The target is a DUF721 domain-containing protein from a Rhodothermales bacterium: MSRFKRPSQLGSLLSDLVDDLGLAGRLDEAKVEETWKQVVGPQAGRVTRRVRMHGGTLTVYLTDATWRHALHAQRAEWRERLNDALGSEAVSEIVFR

The starting binder is a nanobody, numbered sequentially along its chain: QVQLVESGGGLVQAGGSLRLSCAASGFAVRVWRMEWYRQAPGKEREGELVASIRGHGTRYADSVKGRFTISRDNAKNTVYLQMNSLKPEDTAVYYCNVEYKGVFSPRTDYWGQGTQVTVSA

Predicted structure:
């Protein structure tokens, strides 16, 4: 009777721990946030508080109302550019708050 | 500030190769359509679109298809034009271009200073 775990079992356990702590979601959001800042330019970092991804909807929290208004006005174009940069149609809608 | 700087031009014999570079600043080449244009020396004619890249898509003029390759290095924020099997008719000043729109600015074409490519027979 072996007490040693199989390599695939160890990898699965680590993945489950990350998912349980919600870390996988934050890792995805960190990549999306970095890409977002590249899409809209370096000033985006100064006014982006955080991003959240839920079911294909990206919510971008901004600290500046002028930025929020300007981005909202062209949100479809910014969504398309973000998806191009991500290499997939991962984002179906952007909401600016 | 959006800026484009071309380099890599020079004199080469027919059949040779050159790689042009377009170093960009003020925006990410990853997310914007980047294009190469060329203009024959001493001409008033409009420049010719040579190659275009956006996202994963590329497009080429028929006159260069199969010989030229556009690519980019996102980490260096640089676009390249690999030119193989060069012909004397490829002689031109090559310009890098982006039609860029910032969040608060109008859509504007930006051009580099150009780099001369001369192909001798």
């Amino acid at each position: 009777m072996s007490r040693f775990k199989r390599p695939s079992q160890l990898g699965s356990l680590l993945s489950d721990l990350v998912d349980d702590l919600g870390l996988a979601g934050r890792l995805d959001e960190a990549k999306v946030e970095e890409t977002w800042k590249q899409v809209v330019g370096p000033q985006a970092g100064r006014v982006t508080r955080r991003v959240r991804m839920h079911g294909g909807t990206l919510t971008v929290y901004l600290t500046d109302a002028t930025w929020r208004h300007a981005l909202h006005a062209q949100r479809a174009e910014w969504r398309e550019r973000l998806n191009d940069a991500l290499g997939s149609e991962a984002v179906s809608e952007i909401v600016f708050r | 500030q959006v800026q484009l700087v071309e380099s890599g031009g020079g004199l080469v014999q027919a059949g040779g190769s050159l790689r042009l570079s377009c170093a960009a600043s003020g925006f990410a080449v990853r997310v914007w359509r980047m294009e190469w244009y060329r203009q024959a020396p001493g001409k008033e004619r409009e420049g010719e679109l040579v190659a275009s890249i956006r996202g994963h898509g590329t497009r080429y003029a028929d006159s260069v298809k199969g010989r030229f390759t556009i690519s980019r290095d996102n980490a260096k924020n640089t676009v390249y034009l690999q030119m193989n099997s060069l012909k004397p008719e490829d002689t031109a000043v090559y310009y890098c271009n982006v039609e860029y729109k910032g969040v608060f600015s109008p859509r504007t074409d930006y051009w580099g200073q150009g780099t001369q490519v001369t192909v001798s027979a």

Nothing here was measured in an experiment; all structures and effects on binding are computational predictions.

Round 1 makes the mutation A28L in the binder's CDR1, and the result is about level by the score. Alanine rests against the target's Q38, and leucine does the same from a shifted pose. The extra hydrocarbon finds no new partner, and A28 stays.

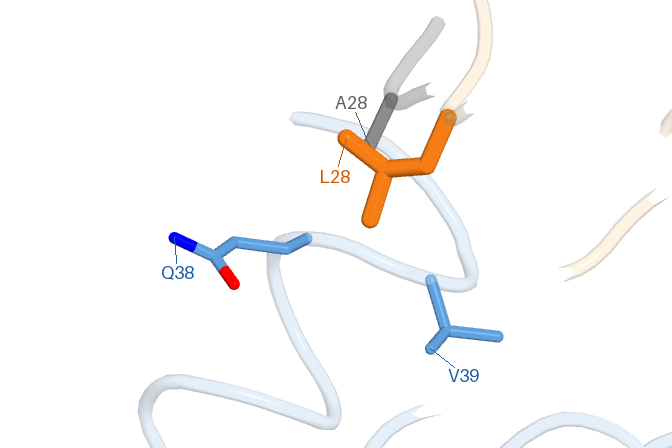
A28L beside target Q38 and V39, with the old side chain in gray, the new one in orange and target residues in blue. Dashes in these pictures mark polar contacts in a single prediction; a bond that most other predictions lack is treated as absent in the text.

Round 2 tries F104N in CDR3, which is expected to hurt. Phenylalanine lies against target T66, W67 and A70, whereas the asparagine variant cannot be placed reliably on the target. A small amide is probably a poor substitute for a ring on this largely nonpolar patch.

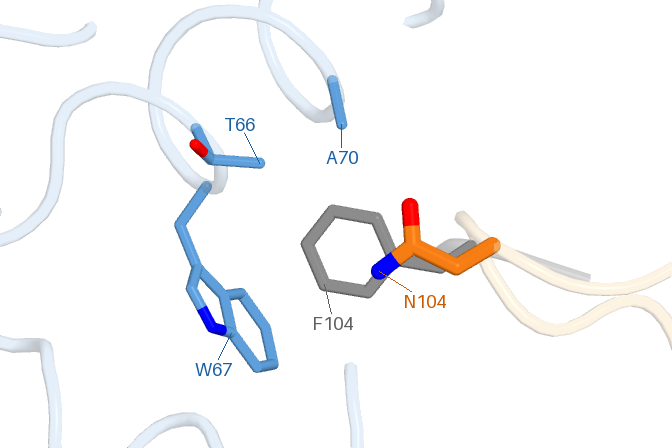
F104N with target T66, W67 and A70.

In round 3, R107P in CDR3 is inferior by the score. Arginine forms a salt bridge with target E77, though it also sits near the like-charged R81. With proline, the binding mode becomes uncertain. Proline offers no polar side chain and restricts the backbone, and either could be responsible.

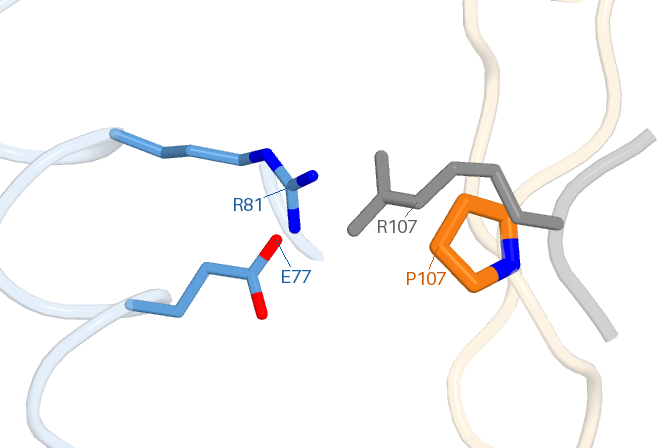
R107P with target E77 and R81.

The CDR1 mutation R30I, in round 4, is expected to hurt. Arginine hydrogen bonds to target Q38 and to the backbone of A85. Isoleucine's side chain can make neither bond, which may explain why no dependable pose emerges.

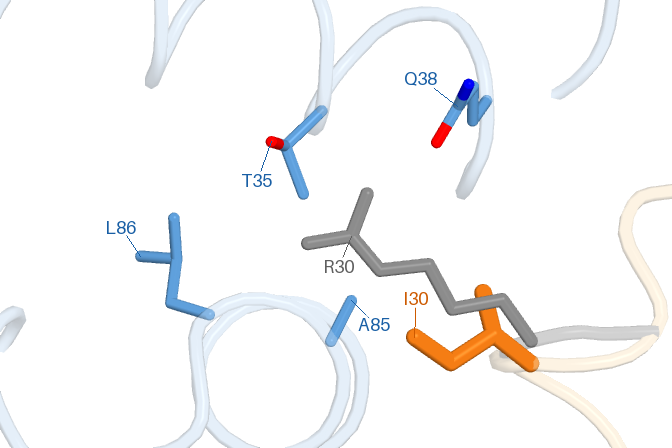
R30I among target T35, Q38, A85 and L86.

Round 5 tests F104W, and it is inferior by the score. Tryptophan touches the same target residues as phenylalanine, T66, W67 and A70, but the binder moves. Its K101 gains contact with target E77 and W78 and its R54 leaves the vicinity of R81, while its R30 loses the bond to A85. The larger ring seems to fit only by displacing the rest of the interface. The starting design remains the best so far.

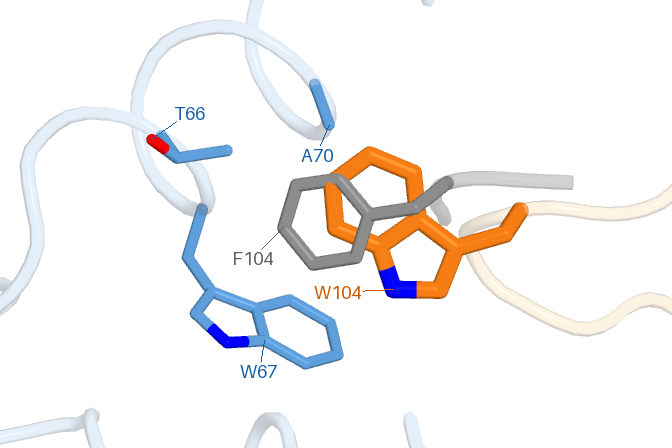
F104W against target T66, W67 and A70.

Round 6 brings R54N to CDR2, a mutation expected to help. Arginine makes a salt bridge with target D84 but lies close to the positive R81. Asparagine sits against D84 and hydrogen bonds to it without that repulsion. The pose shifts: binder G55 forms a backbone-to-backbone hydrogen bond with D84, and binder H56 meets G87 and bonds to its backbone, although R30 lets go of A85. A short, neutral side chain apparently lets the loop settle closer, and N54 is carried forward.

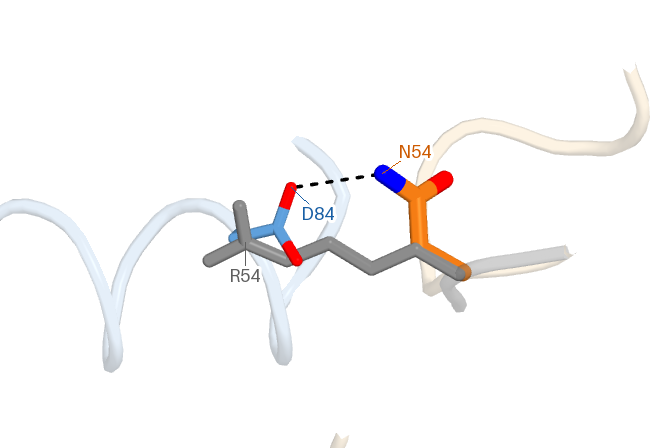
R54N beside target D84.

V103A, in round 7, is inferior by the score to this new best design. In CDR3, valine nestles among target W67, L71 and W78, while alanine reaches only W67. Removing two methyl groups probably leaves this hydrophobic pocket underfilled.

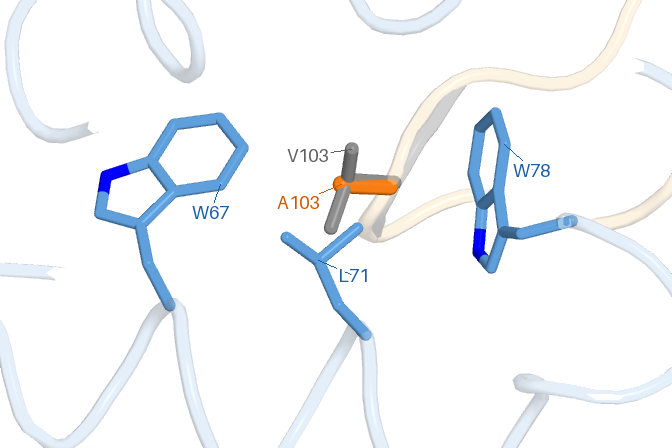
V103A with target W67, L71 and W78.

Round 8 introduces F104D, which is expected to hurt a great deal. Phenylalanine's contacts with target T66, W67 and A70 vanish, and aspartate finds no lasting replacement. Moving a carboxylate out of water onto a nonpolar surface is costly, which would account for its failure to engage.

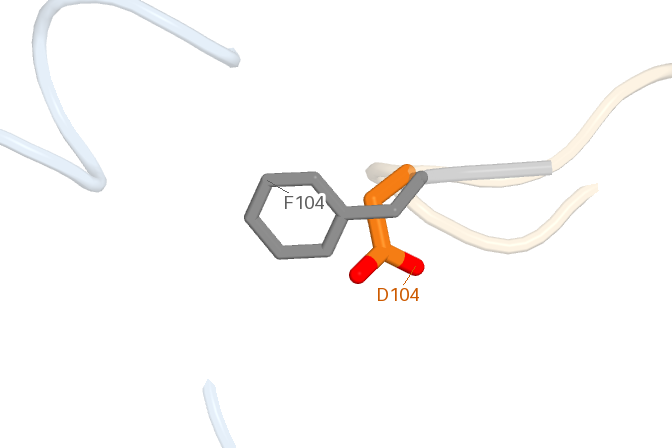
Close-up of F104D, with no target residue drawn.

With N54K in round 9, the design is far inferior by the score. Lysine replaces asparagine's hydrogen bond to target D84 with a salt bridge, but brings positive charge back near R81. The pose moves, the backbone bonds made by binder G55 and H56 disappear, and binder V31 loses touch with A85. One salt bridge seems poor compensation for a closely seated loop.

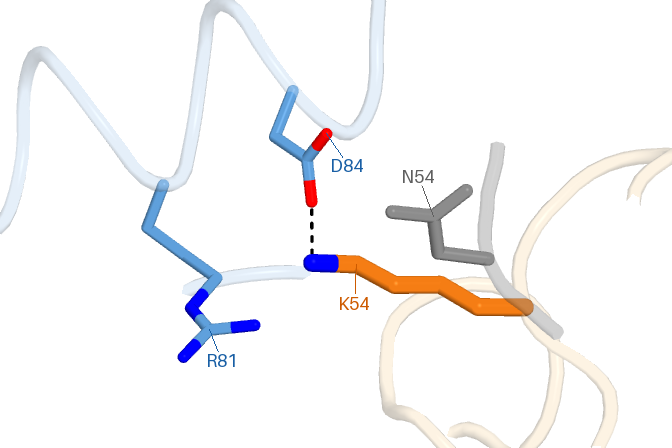
N54K with target R81 and D84.

Round 10 makes V103M, and this is expected to hurt badly. Valine's fit against target W67, L71 and W78 gives way to a complex that cannot be modelled with confidence. Methionine is also hydrophobic, but longer and more flexible. Taken with alanine, it suggests a pocket that is particular about size and shape.

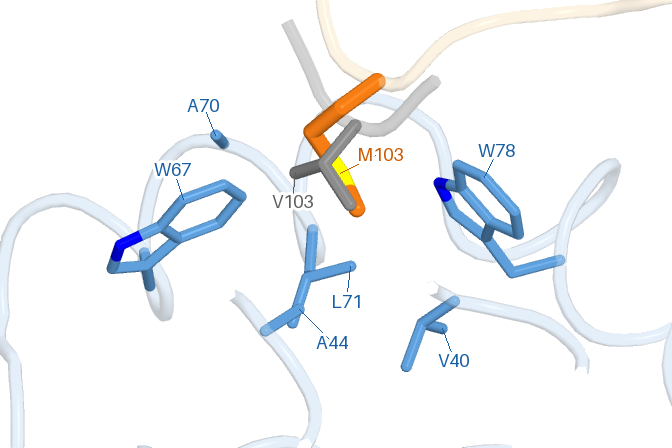
V103M amid target V40, A44, W67, A70, L71 and W78.

In round 11, the CDR2 mutation S52R is superior by the score. Neither serine nor arginine keeps steady contact with the target. Elsewhere, binder R107 is no longer close to the like-charged target R81, but the contacts give no direct explanation for the gain. R52 joins N54 in the best design so far.

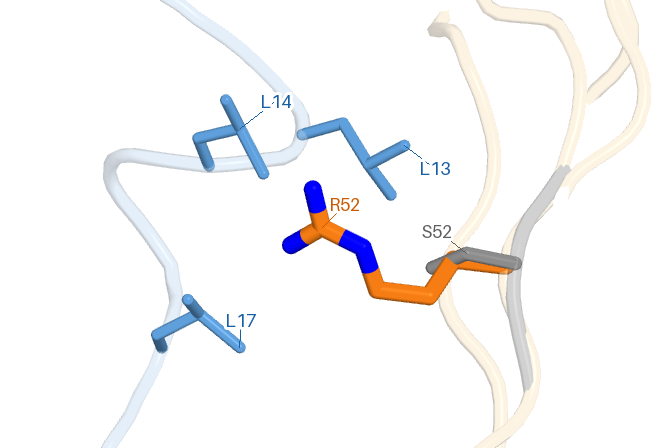
S52R with target L13, L14 and L17.

Round 12 changes that residue again with R52N, which is expected to hurt. Asparagine also has no stable partner on the target, so the reason is unclear. Arginine is kept.

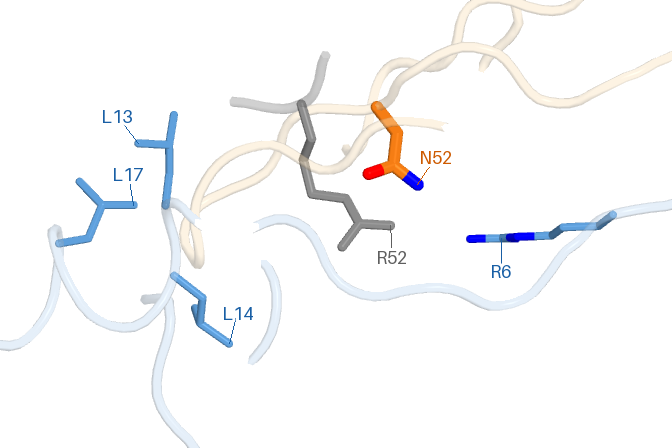
R52N with target R6, L13, L14 and L17.

Round 13 combines E48Q and L49P in the framework with K101F in CDR3, and the set is inferior by the score. Position 48 has no steady contact either way, and proline removes L49's glancing touch on target P7. Lysine 101 hydrogen bonds to target Q74 and lies along Q74, E77 and W78; phenylalanine keeps only the last two. In the shifted pose, binder H56 gains contact with D84 and R107 again approaches R81. Losing Q74 is a plausible cost, but the three mutations cannot be judged separately.

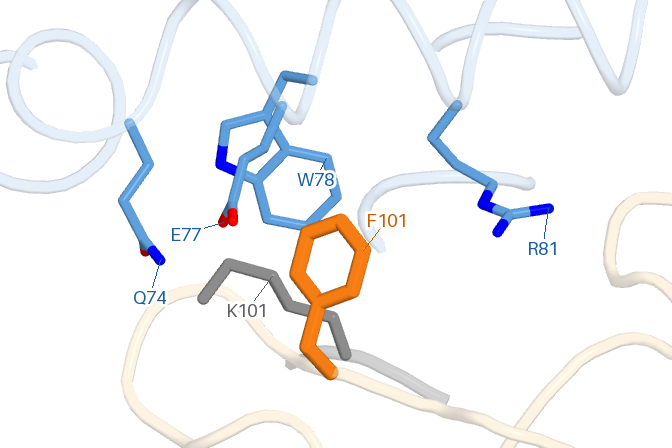
K101F with target Q74, E77, W78 and R81.

Together, the CDR3 mutations K101R, F104S and D109W of round 14 are expected to hurt severely. Beforehand, K101 bonds to target Q74, F104 covers the patch around W67, and D109 forms a salt bridge with R6. Afterwards, there is no trustworthy pose. Losing the ring fits the earlier results at position 104, although any of the three could contribute.

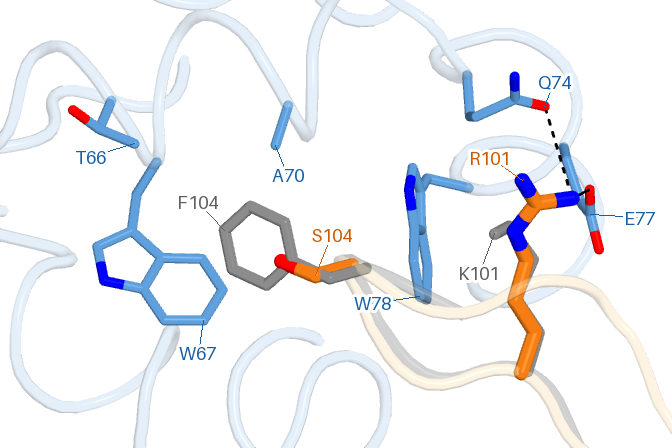
K101R and F104S with target T66, W67, A70, Q74, E77 and W78.

Round 15 applies A28E, R30E and R107N, giving a design superior by the score. A28 has by now lost steady contact, whereas glutamate lies against target Q38 and hydrogen bonds to it. E30 keeps the bond to Q38 that arginine made. N107 gives up the packing and salt bridge with target E77 for a hydrogen bond to R81. Carboxylates suit a glutamine's amide, and a neutral amide can accept a bond from arginine without repulsion. No mutation can be credited alone, and all three are carried forward.

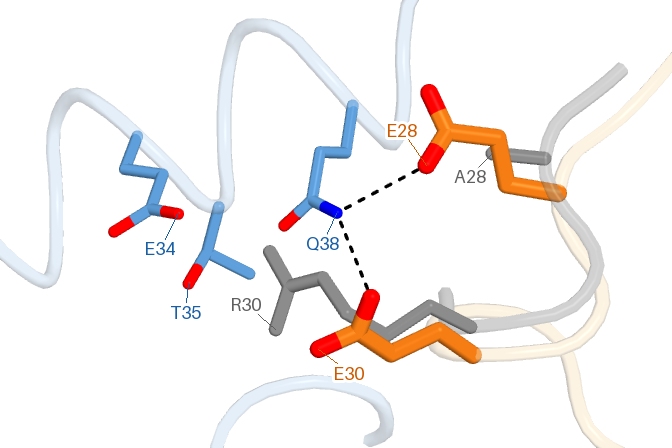
A28E and R30E with target E34, T35 and Q38.

In round 16, E30R, N54R and N107P together are far inferior by the score. R30 still bonds to target Q38 but lies near the positive K31. R54 touches D84 without asparagine's hydrogen bond, and P107 only grazes E77 and R81. The pose shifts and the backbone bonds of binder G55 and H56 are lost, as with lysine at 54. Each change could share the blame.

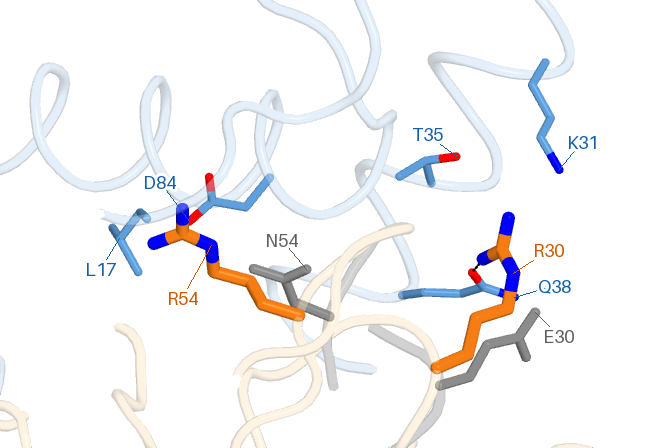
E30R and N54R with target L17, K31, T35, Q38 and D84.

The best design overall comes from round 15 and carries A28E, R30E, S52R, R54N and R107N. It is far superior to the start by the score, and its interface is predicted with confidence.

Its sequence is: QVQLVESGGGLVQAGGSLRLSCAASGFEVEVWRMEWYRQAPGKEREGELVARINGHGTRYADSVKGRFTISRDNAKNTVYLQMNSLKPEDTAVYYCNVEYKGVFSPNTDYWGQGTQVTVSA

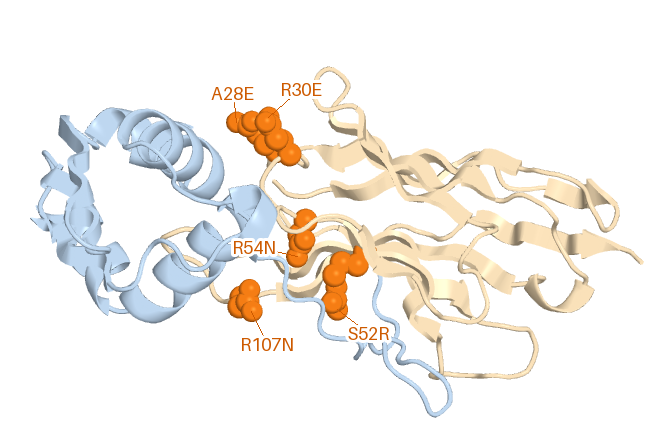
The whole final complex, with the target in pale blue, the binder in pale orange and side chains that differ from the start as orange spheres.

For this target, the predictions favor a closely fitted hydrophobic pair in CDR3: valine at 103 against target W67, L71 and W78, and phenylalanine at 104 against T66, W67 and A70. In CDR2 they favor a short, neutral hydrogen bonder at 54, facing target D84 and leaving room for the backbone bonds of binder G55 and H56. Arginine is preferred at 52, for reasons the contacts do not reveal.

Around these positions, the favored design uses polar side chains: glutamates at 28 and 30 for target Q38 and asparagine at 107 for R81, supported as a group. It also retains K101 for target Q74 and D109 for R6, though neither was tested alone. The predictions argue against resizing 103 or 104, placing small polar or charged residues at 104, putting a long positive side chain at 54, removing hydrogen bonding at 30, and introducing proline at 107.